# Shaping a minibinder against a DUF3168 protein

The target was a DUF3168 domain-containing protein from Sphingomonadales, or possibly one domain of it.

Target sequence: MKASLELQRLVATALAGDAHLVARSIAIFDGPPANARPPYLSIGGDTVVSRGWQGGQGSEHRFTISLWDNRDSLAEAKAILADVERAVLAIPAVRPGLRLIGLRLARGSVRRTTKNWMLGQLEFRTLTVMEN

Starting design, a 75-residue minibinder: MEELDRMLSAAGIKNPDTKKLLAETTLTLAEKAGKSIQDAFNLVMLVVASFGGFEEKSPEEQREFMRDLINVESQ

Folding the sequences together gives this model.
């Protein structure tokens, strides 16, 4: 789970530091906020499968970032999601003790909810490899 | 290359095209990242083992992951 925690921190840092997302003044939460008003991004859970090979540990991760947007526009929601995708995929692959291999967008969707809010979701996948 | 083929077979890699890719990746990592052949092989196999069903991925997908591994380790 150390890899999952570090990945969470990298994603939060990448979103918070992205110039386009900063320009939008969009709030970023760790998990679903109890009382936040749209627009906001929520960094969702990480599904982790860990596998070993002689002298090392690798994990396959699937994680989701959600956008809740209070504008009635699929195009504007998709524009925010494009900024999210760009920011996440720009995370540097190399850091001390951890490597990201194959970080990619696996799935994306945008839909209108019953309260006229847009829900966008991006699912990313990556491997993390820890040095031994 | 004959030694790497035996090592890959012993590790359970069956597809000849996949064995070739993994052997070439191993040699490239040893050269570019300054690793022994054994250390490079272990790293390649760690990536392969971390995926469920690496040999079932398309040849293009296999190459992309190995290229990404080389790029990450060569920085």
């Amino acid at each position: 789970m150390k890899a999952s925690l570090e990945l969470q921190r990298l994603v939060a840092t990448a979103l918070a530091g992205d110039a386009h997302l900063v320009a939008r003044s969009i709030a970023i939460f760790d998990g679903p906020p109890a009382n936040a008003r749209p627009p906001y991004l929520s960094i969702g859970g990480d599904t982790v499968v860990s596998r070993g090979w002689q002298g090392g540990q690798g994990s396959e991760h699937r994680f989701t970032i959600s956008l809740w947007d209070n504008r009635d526009s699929l195009a504007e929601a998709k524009a925010i999601l494009a900024d999210v995708e760009r920011a996440v995929l720009a995370i540097p692959a190399v850091r001390p003790g951890l490597r990201l291999i194959g970080l990619r967008l696996a799935r994306g969707s945008v839909r209108r909810t019953t309260k006229n809010w847009m829900l966008g979701q991006l699912e990313f996948r990556t491997l993390t490899v820890m040095e031994n | 290359m004959e030694e790497l083929d035996r090592m890959l077979s012993a590790a359970g890699i069956k597809n000849p095209d996949t064995k070739k890719l993994l052997a070439e990746t191993t040699l490239t990592l040893a050269e570019k990242a300054g690793k022994s052949i054994q250390d490079a092989f272990n790293l390649v196999m760690l990536v392969v083992a971390s995926f469920g069903g690496f040999e079932e991925k398309s040849p293009e997908e296999q190459r992309e992951f190995m290229r990404d591994l080389i790029n990450v380790e060569s920085q």

Nothing here rests on binding experiments; every structure and effect was computed.

The starting design laid helices 3 and 4 across the target's strands. Helix 3 reached target Trp53, Leu127 and Val129, while helix 4 met the stretch from target Arg99 to Arg104. Each new design was made by mutating the best design so far and was compared with it.

## The initial contacts of helices 3 and 4

The first design had phenylalanine in place of Leu43, arginine in place of Phe51, glutamine in place of Glu73 and asparagine in place of Gln75. The old residues had, respectively, grazed target Val129, rested on Leu127, formed a salt bridge with Arg99 and brushed Val94. It was predicted to bind worse and could not be placed reliably. Losing both a hydrophobic contact and a charge pair may have mattered.

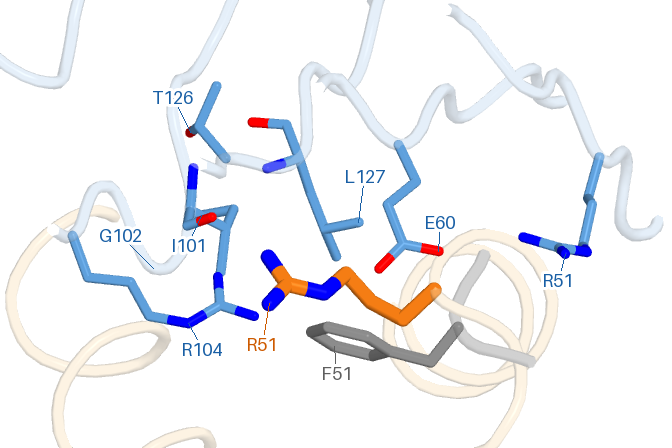
Arginine in place of binder Phe51, overlaid on the earlier pose near target Arg104 and Leu127, with the old side chain gray, the new one orange and target residues blue. The close-ups each come from a single predicted structure, whose polar contacts are dashed; the text goes by what most predictions agree on, which may be fewer bonds.

Next came isoleucine in place of Leu46, which had touched target Trp53, Gly56, Gln57 and Val129, and glutamine in place of Phe65, which had lain against target Gly102 and Arg104. Computed binding went down. The pose was uncertain, leaving either mutation a possible cause.

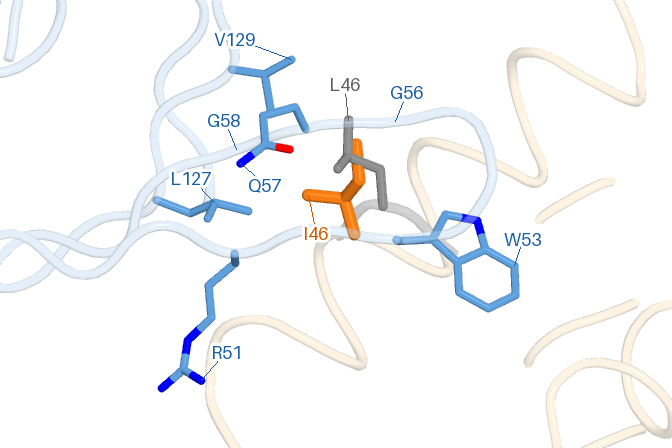
Isoleucine in place of binder Leu46, near target Trp53, Gln57 and Val129.

Phenylalanine in place of Leu46, in that same patch beside target Trp53, was then tried alone. It was expected to hurt, and no dependable pose emerged. The ring may have fitted poorly as the binder then sat.

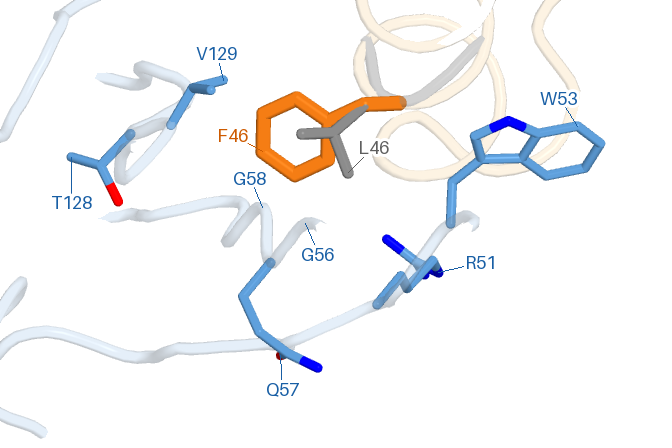
Phenylalanine in place of binder Leu46, overlaid on the earlier pose near target Trp53 and Val129.

On helix 4, phenylalanine in place of Leu69 accompanied threonine in place of Val72. The leucine had grazed target Ile101, and the valine had packed against Arg99 and Ile101. Predicted binding fell, again without a trustworthy pose. Threonine's hydroxyl may have suited this greasy contact poorly.

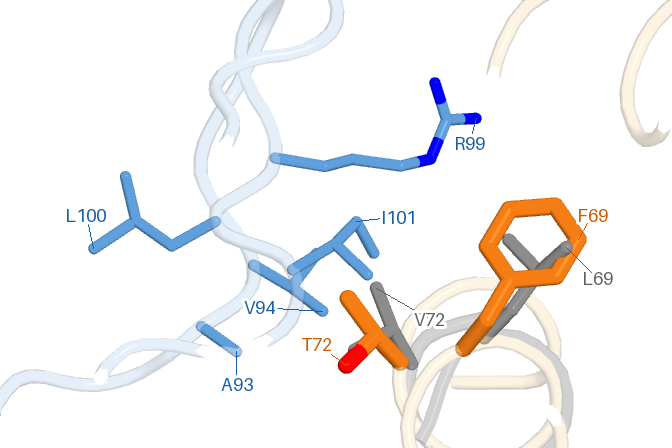
Threonine in place of binder Val72 and phenylalanine in place of Leu69, overlaid on the earlier pose near target Arg99 and Ile101.

Another design combined glutamate in place of Ala11, phenylalanine in place of Leu46 and methionine in place of Glu73. Ala11 and Leu46 had both touched target Trp53, and Glu73 had paired with target Arg99. It was predicted to bind better and became the best design so far.

The binder shifted. Phe46 now covered target Arg51, Trp53, Gly58, Ser59 and Leu127, Met73 lay on target Arg99 and Val129, and Glu11 made no lasting contact. Binder Lys35 gained a salt bridge to target Glu131. Since Phe46 alone had been unfavorable, any benefit from the ring apparently depended on the accompanying mutations.

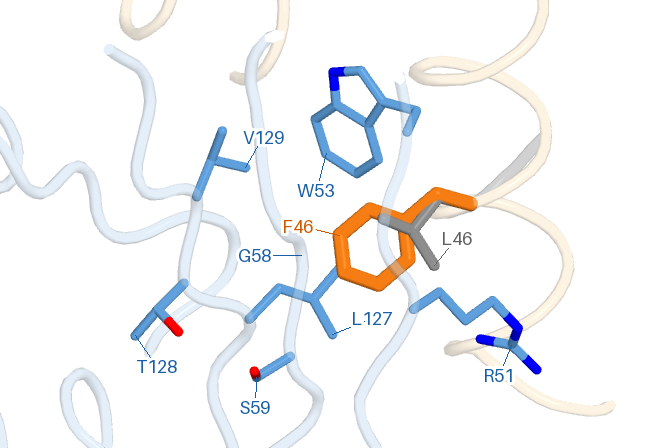
Phenylalanine in place of binder Leu46, with the old binder overlaid on the new pose, near target Arg51, Trp53 and Leu127.

## Around target Trp53 and Val129

Serine in place of Asp39, tryptophan in place of Leu69 and phenylalanine in place of Met73 came together. The old residues had, in turn, skimmed target Gln54, touched Ile101 and rested on Arg99 and Val129. Computed binding dropped sharply, and the placement was unreliable. Two bulky rings may have crowded helix 4.

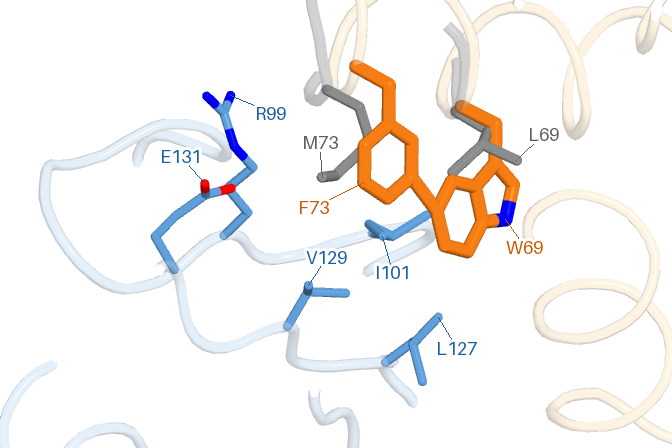
Phenylalanine in place of binder Met73 and tryptophan in place of Leu69, near target Arg99, Ile101 and Val129.

Aspartate in place of Asn42 changed a helix 3 residue with no steady hold on the target. The mutation was expected to help and was kept. Asp42 settled against target Trp53, binder Asp39 hydrogen-bonded to the backbone of target Gly55, and binder Met73 reached target Glu131. Other contacts were lost, so a small repositioning seemed a likelier reason than any single interaction.

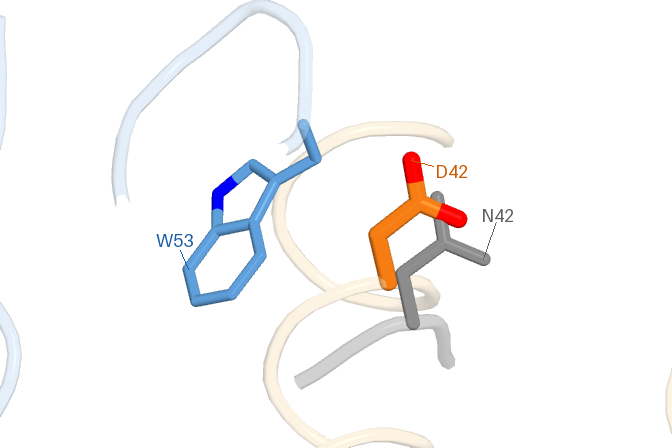
Aspartate in place of binder Asn42, beside target Trp53.

The following design carried tyrosine in place of Lys35, tryptophan in place of Asp39 and valine in place of Phe46. These positions had supplied the salt bridge to target Glu131, the bond to Gly55 and the ring against Trp53. It was predicted to bind worse. Trp39 added packing around target Trp53, but Tyr35 lost touch with the target and Val46 no longer reached target Gly58 or Ser59. Those losses probably outweighed the gain.

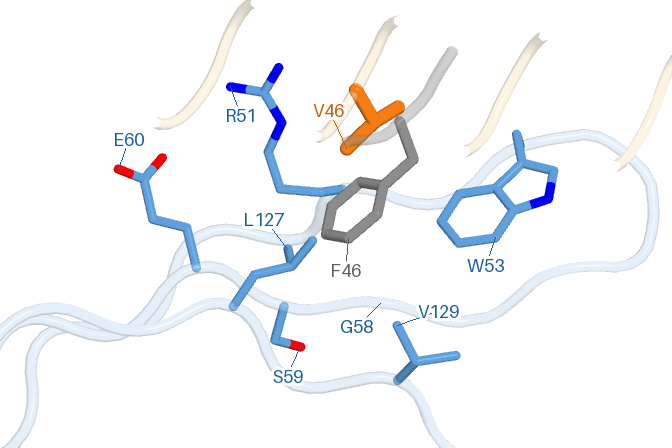
Valine in place of binder Phe46, near target Trp53, Gly58 and Leu127.

Phenylalanine in place of Met73, which had touched target Arg99, Val129 and Glu131, was tested by itself. Computed binding went down. The ring kept those neighbors and added target Ile101, so the contacts did not explain the result; flexible methionine may simply have fitted more comfortably.

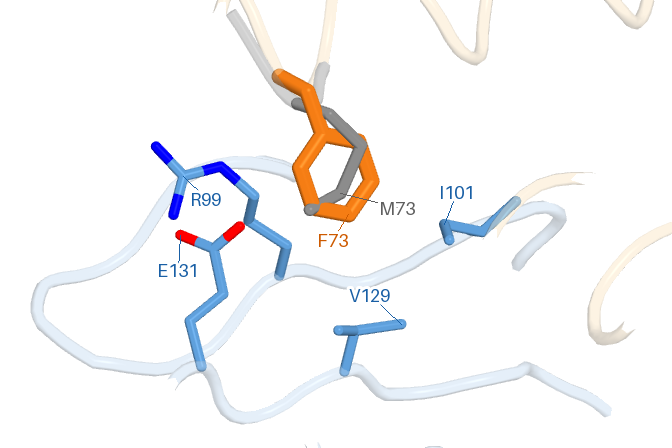
Phenylalanine in place of binder Met73, among target Arg99, Ile101, Val129 and Glu131.

## Helix 3 and its loop near target Leu127

In the binder's loop, leucine in place of Phe51 was paired with serine in place of Gly52. The phenylalanine had rested on target Leu127; the glycine had no stable contact. Computed binding went up, and both mutations were carried forward. Leu51 only skimmed target Arg104 and Leu127, and Ser52 held nothing steadily. The benefit may have been indirect, as binder Phe46 reached target Val129 and binder Asp68 regained a bond to the backbone of target Gly102.

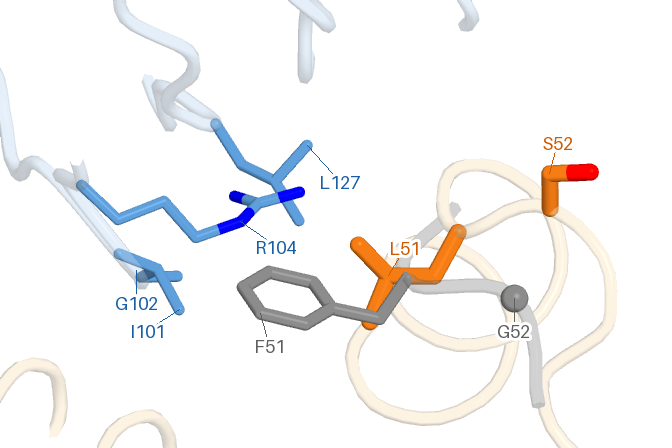
Leucine in place of binder Phe51 and serine in place of Gly52, near target Arg104 and Leu127.

Alanine in place of Ser50 removed a hydroxyl from a residue lying against target Leu127. This was expected to hurt. Alanine kept the same contact, leaving no evident reason.

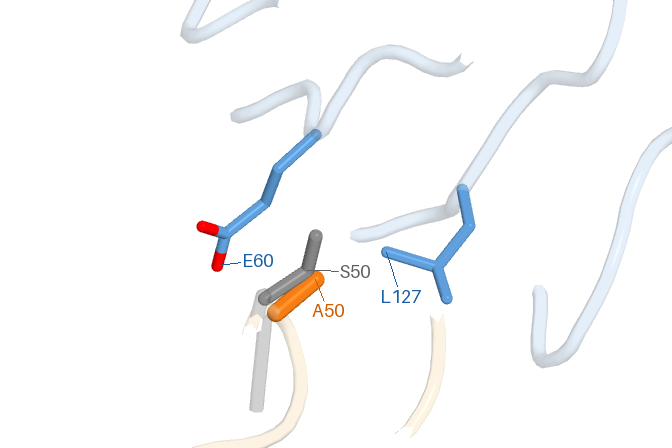
Alanine in place of binder Ser50, near target Glu60 and Leu127.

Alanine in place of Ser50 was also tried with asparagine in place of Asp39 and histidine in place of Leu69. Besides the serine's contact with target Leu127, Asp39 had brushed target Gln54 and Gly55, and Leu69 had packed on target Ile101. The design was predicted to bind much worse. His69 still met target Ile101, but helix 4 lost its contacts with target Gly102 and Arg104. A polar ring on a hydrophobic patch may have compounded the alanine's cost.

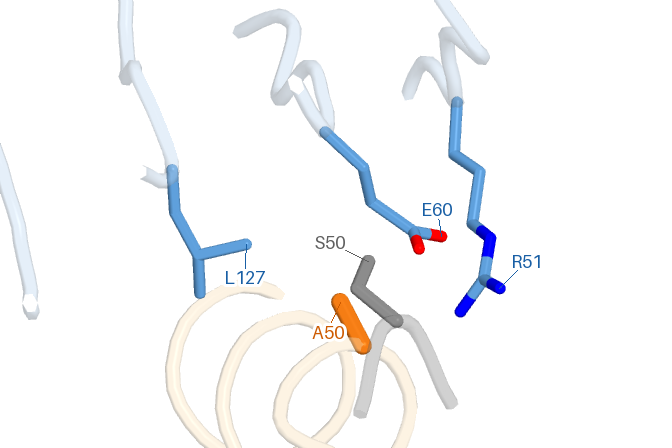
Alanine in place of binder Ser50, near target Arg51, Glu60 and Leu127.

Leucine in place of Phe46 restored the starting residue where the ring had spanned target Arg51, Trp53, Gly58, Ser59, Leu127 and Val129. Computed binding fell steeply. Leucine retained only Arg51, Trp53 and Gly58, and binder Lys57 came near the like-charged target Arg104. In this pose, the site apparently needed a broad aromatic side chain.

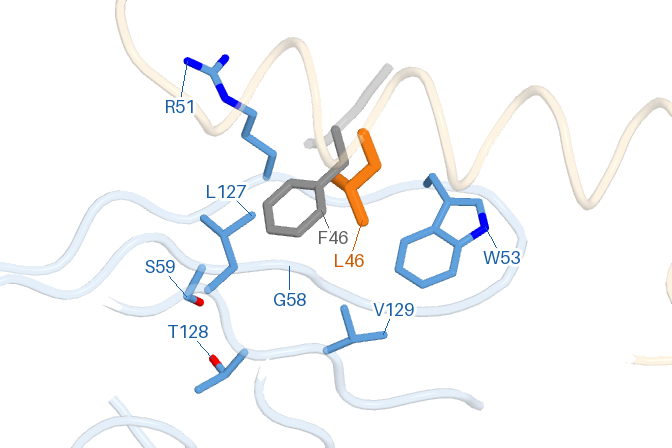
Leucine in place of binder Phe46, near target Arg51, Trp53, Leu127 and Val129.

## Target Arg51, Gly102 and Arg104

One design brought together phenylalanine in place of Leu51, aspartate in place of Lys57, leucine in place of Phe65 and serine in place of Asp68. Leu51 had grazed target Arg104 and Leu127, and Lys57 had no steady partner. Phe65 had packed on target Arg104, and Asp68 had bonded to the backbone of target Gly102. It was predicted to bind better and became the best design so far.

Phe51 now lay against target Gly102, Arg104, Arg125 and Leu127, perhaps using room left by the smaller Leu65. Ser68 preserved the backbone bond, and binder Ser52 gained hydrogen bonds to target Glu60. Asp57 made no lasting contact, though its charge may have suited the arginine-rich surface. No mutation could be credited alone.

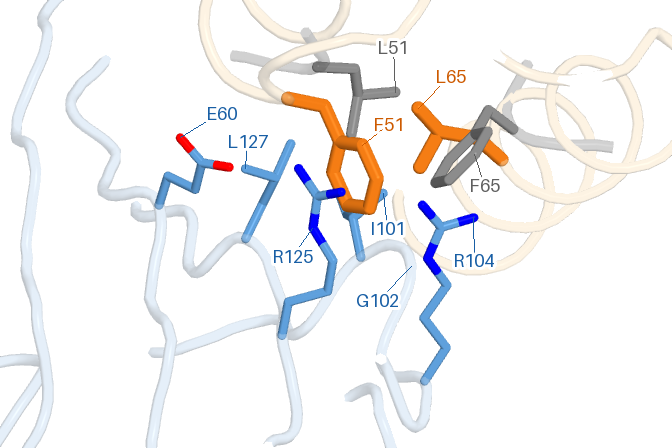
Phenylalanine in place of binder Leu51 and leucine in place of Phe65, near target Gly102, Arg104, Arg125 and Leu127.

Then came tyrosine in place of both Phe46 and Phe51. The first ring had covered target Arg51, Gly52, Trp53 and Gly58, the second target Gly102, Arg104, Arg125 and Leu127. Computed binding rose, and both were kept. Tyr46 hydrogen-bonded to the backbone of target Arg51 and Gly58, and Tyr51 to target Arg104 and the backbone of Gly102. The hydroxyls probably added polar anchors while the rings went on packing.

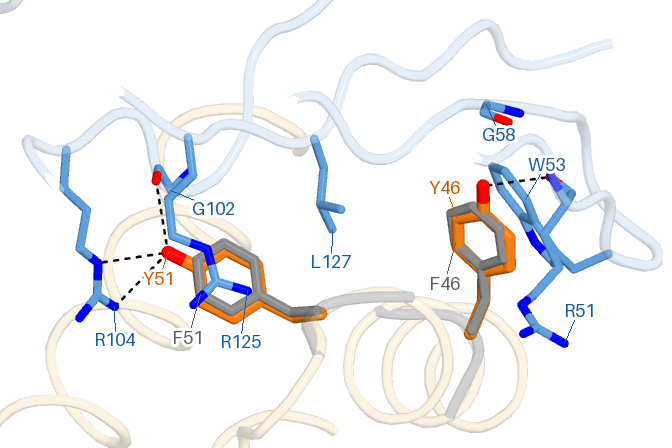
Tyrosine in place of binder Phe46 and Phe51, near target Arg51, Gly58, Gly102 and Arg104.

## Along target Trp53, Arg99 and Ile101

Methionine in place of Tyr46 came with lysine in place of Val72. The tyrosine had bonded to target Arg51 and Gly58, while the valine had packed against target Arg99, Leu100 and Ile101. The pair was expected to hurt badly, and no credible pose was found. Plausibly, one mutation removed an anchor and the other brought positive charge beside an arginine.

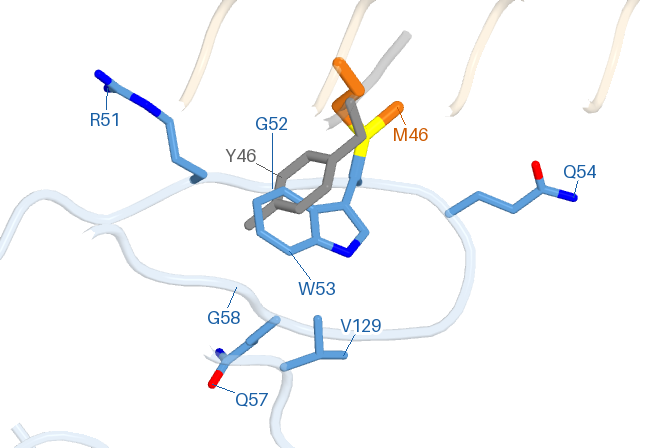
Methionine in place of binder Tyr46, near target Arg51, Trp53 and Gly58.

Threonine in place of Ala49, isoleucine in place of Leu65 and phenylalanine in place of Met73 followed. Ala49 had grazed target Arg51, Leu65 had skimmed target Ile101 and Gly102, and Met73 had lain across target Arg99, Ile101, Val129 and Glu131. The design was predicted to bind worse. Thr49 and Ile65 remained marginal, while Phe73 lost target Arg99 and Ile101, consistent with methionine being the better fit.

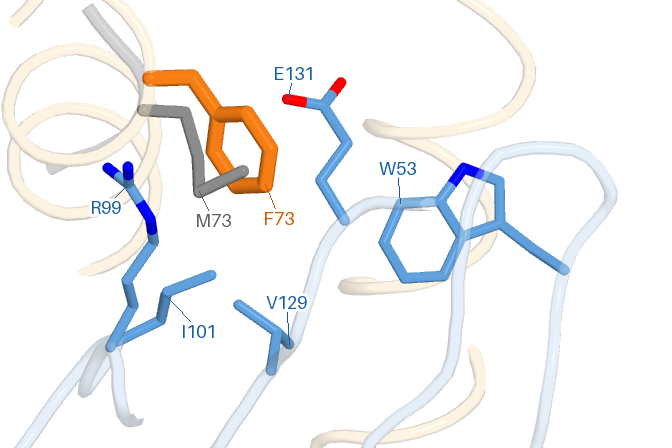
Phenylalanine in place of binder Met73, near target Arg99, Ile101, Val129 and Glu131.

Arginine in place of Leu43 altered a residue packed against target Trp53. Computed binding went down. Arg43 found no stable partner, and binder Lys35 lost its salt bridge to target Glu131. A compact hydrophobic side chain probably suited the tryptophan's surroundings better.

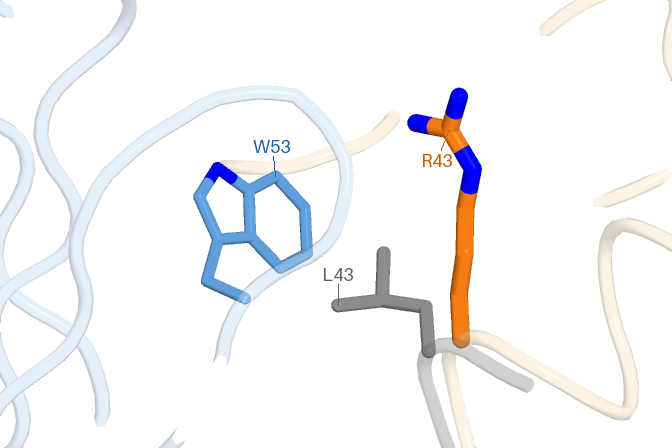
Arginine in place of binder Leu43, beside target Trp53.

## The whole interface

The best design overall was the one that introduced the two tyrosines. It was predicted to bind far better than the starting design, and its interface was modelled with confidence.

Final sequence: MEELDRMLSAEGIKNPDTKKLLAETTLTLAEKAGKSIQDAFDLVMYVVASYSGFEEDSPEEQRELMRSLINVMSQ

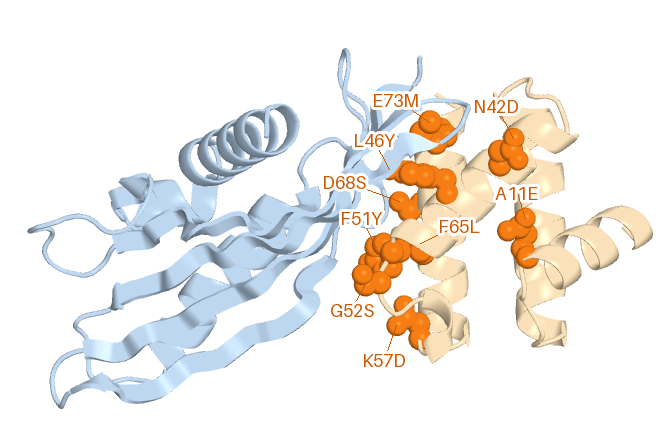
The final complex, with the target pale blue, the binder pale orange and side chains that differ from the start as orange spheres.

The predictions favored aromatic anchors at binder positions 46 and 51, best as a pair of tyrosines: one beside target Trp53, the other between target Arg104 and Leu127, each hydrogen-bonded to the target's backbone. Nonpolar binder residues supported them, with Leu43 on target Trp53, Val47 on Leu127, Leu69 and Val72 on Ile101, and flexible Met73 between Arg99 and Val129. Serine was preferred to alanine at binder position 50. Polar links completed the interface, from binder Ser52 to target Glu60, Ser68 to Gly102, Lys35 to Glu131 and Glu61 to Arg104.

In the final pose, the predictions argued against a nonaromatic residue at binder position 46, phenylalanine at 73 and arginine at 43. Rings at 69 and polar residues at 72 also looked best avoided, though they were only tried alongside other mutations.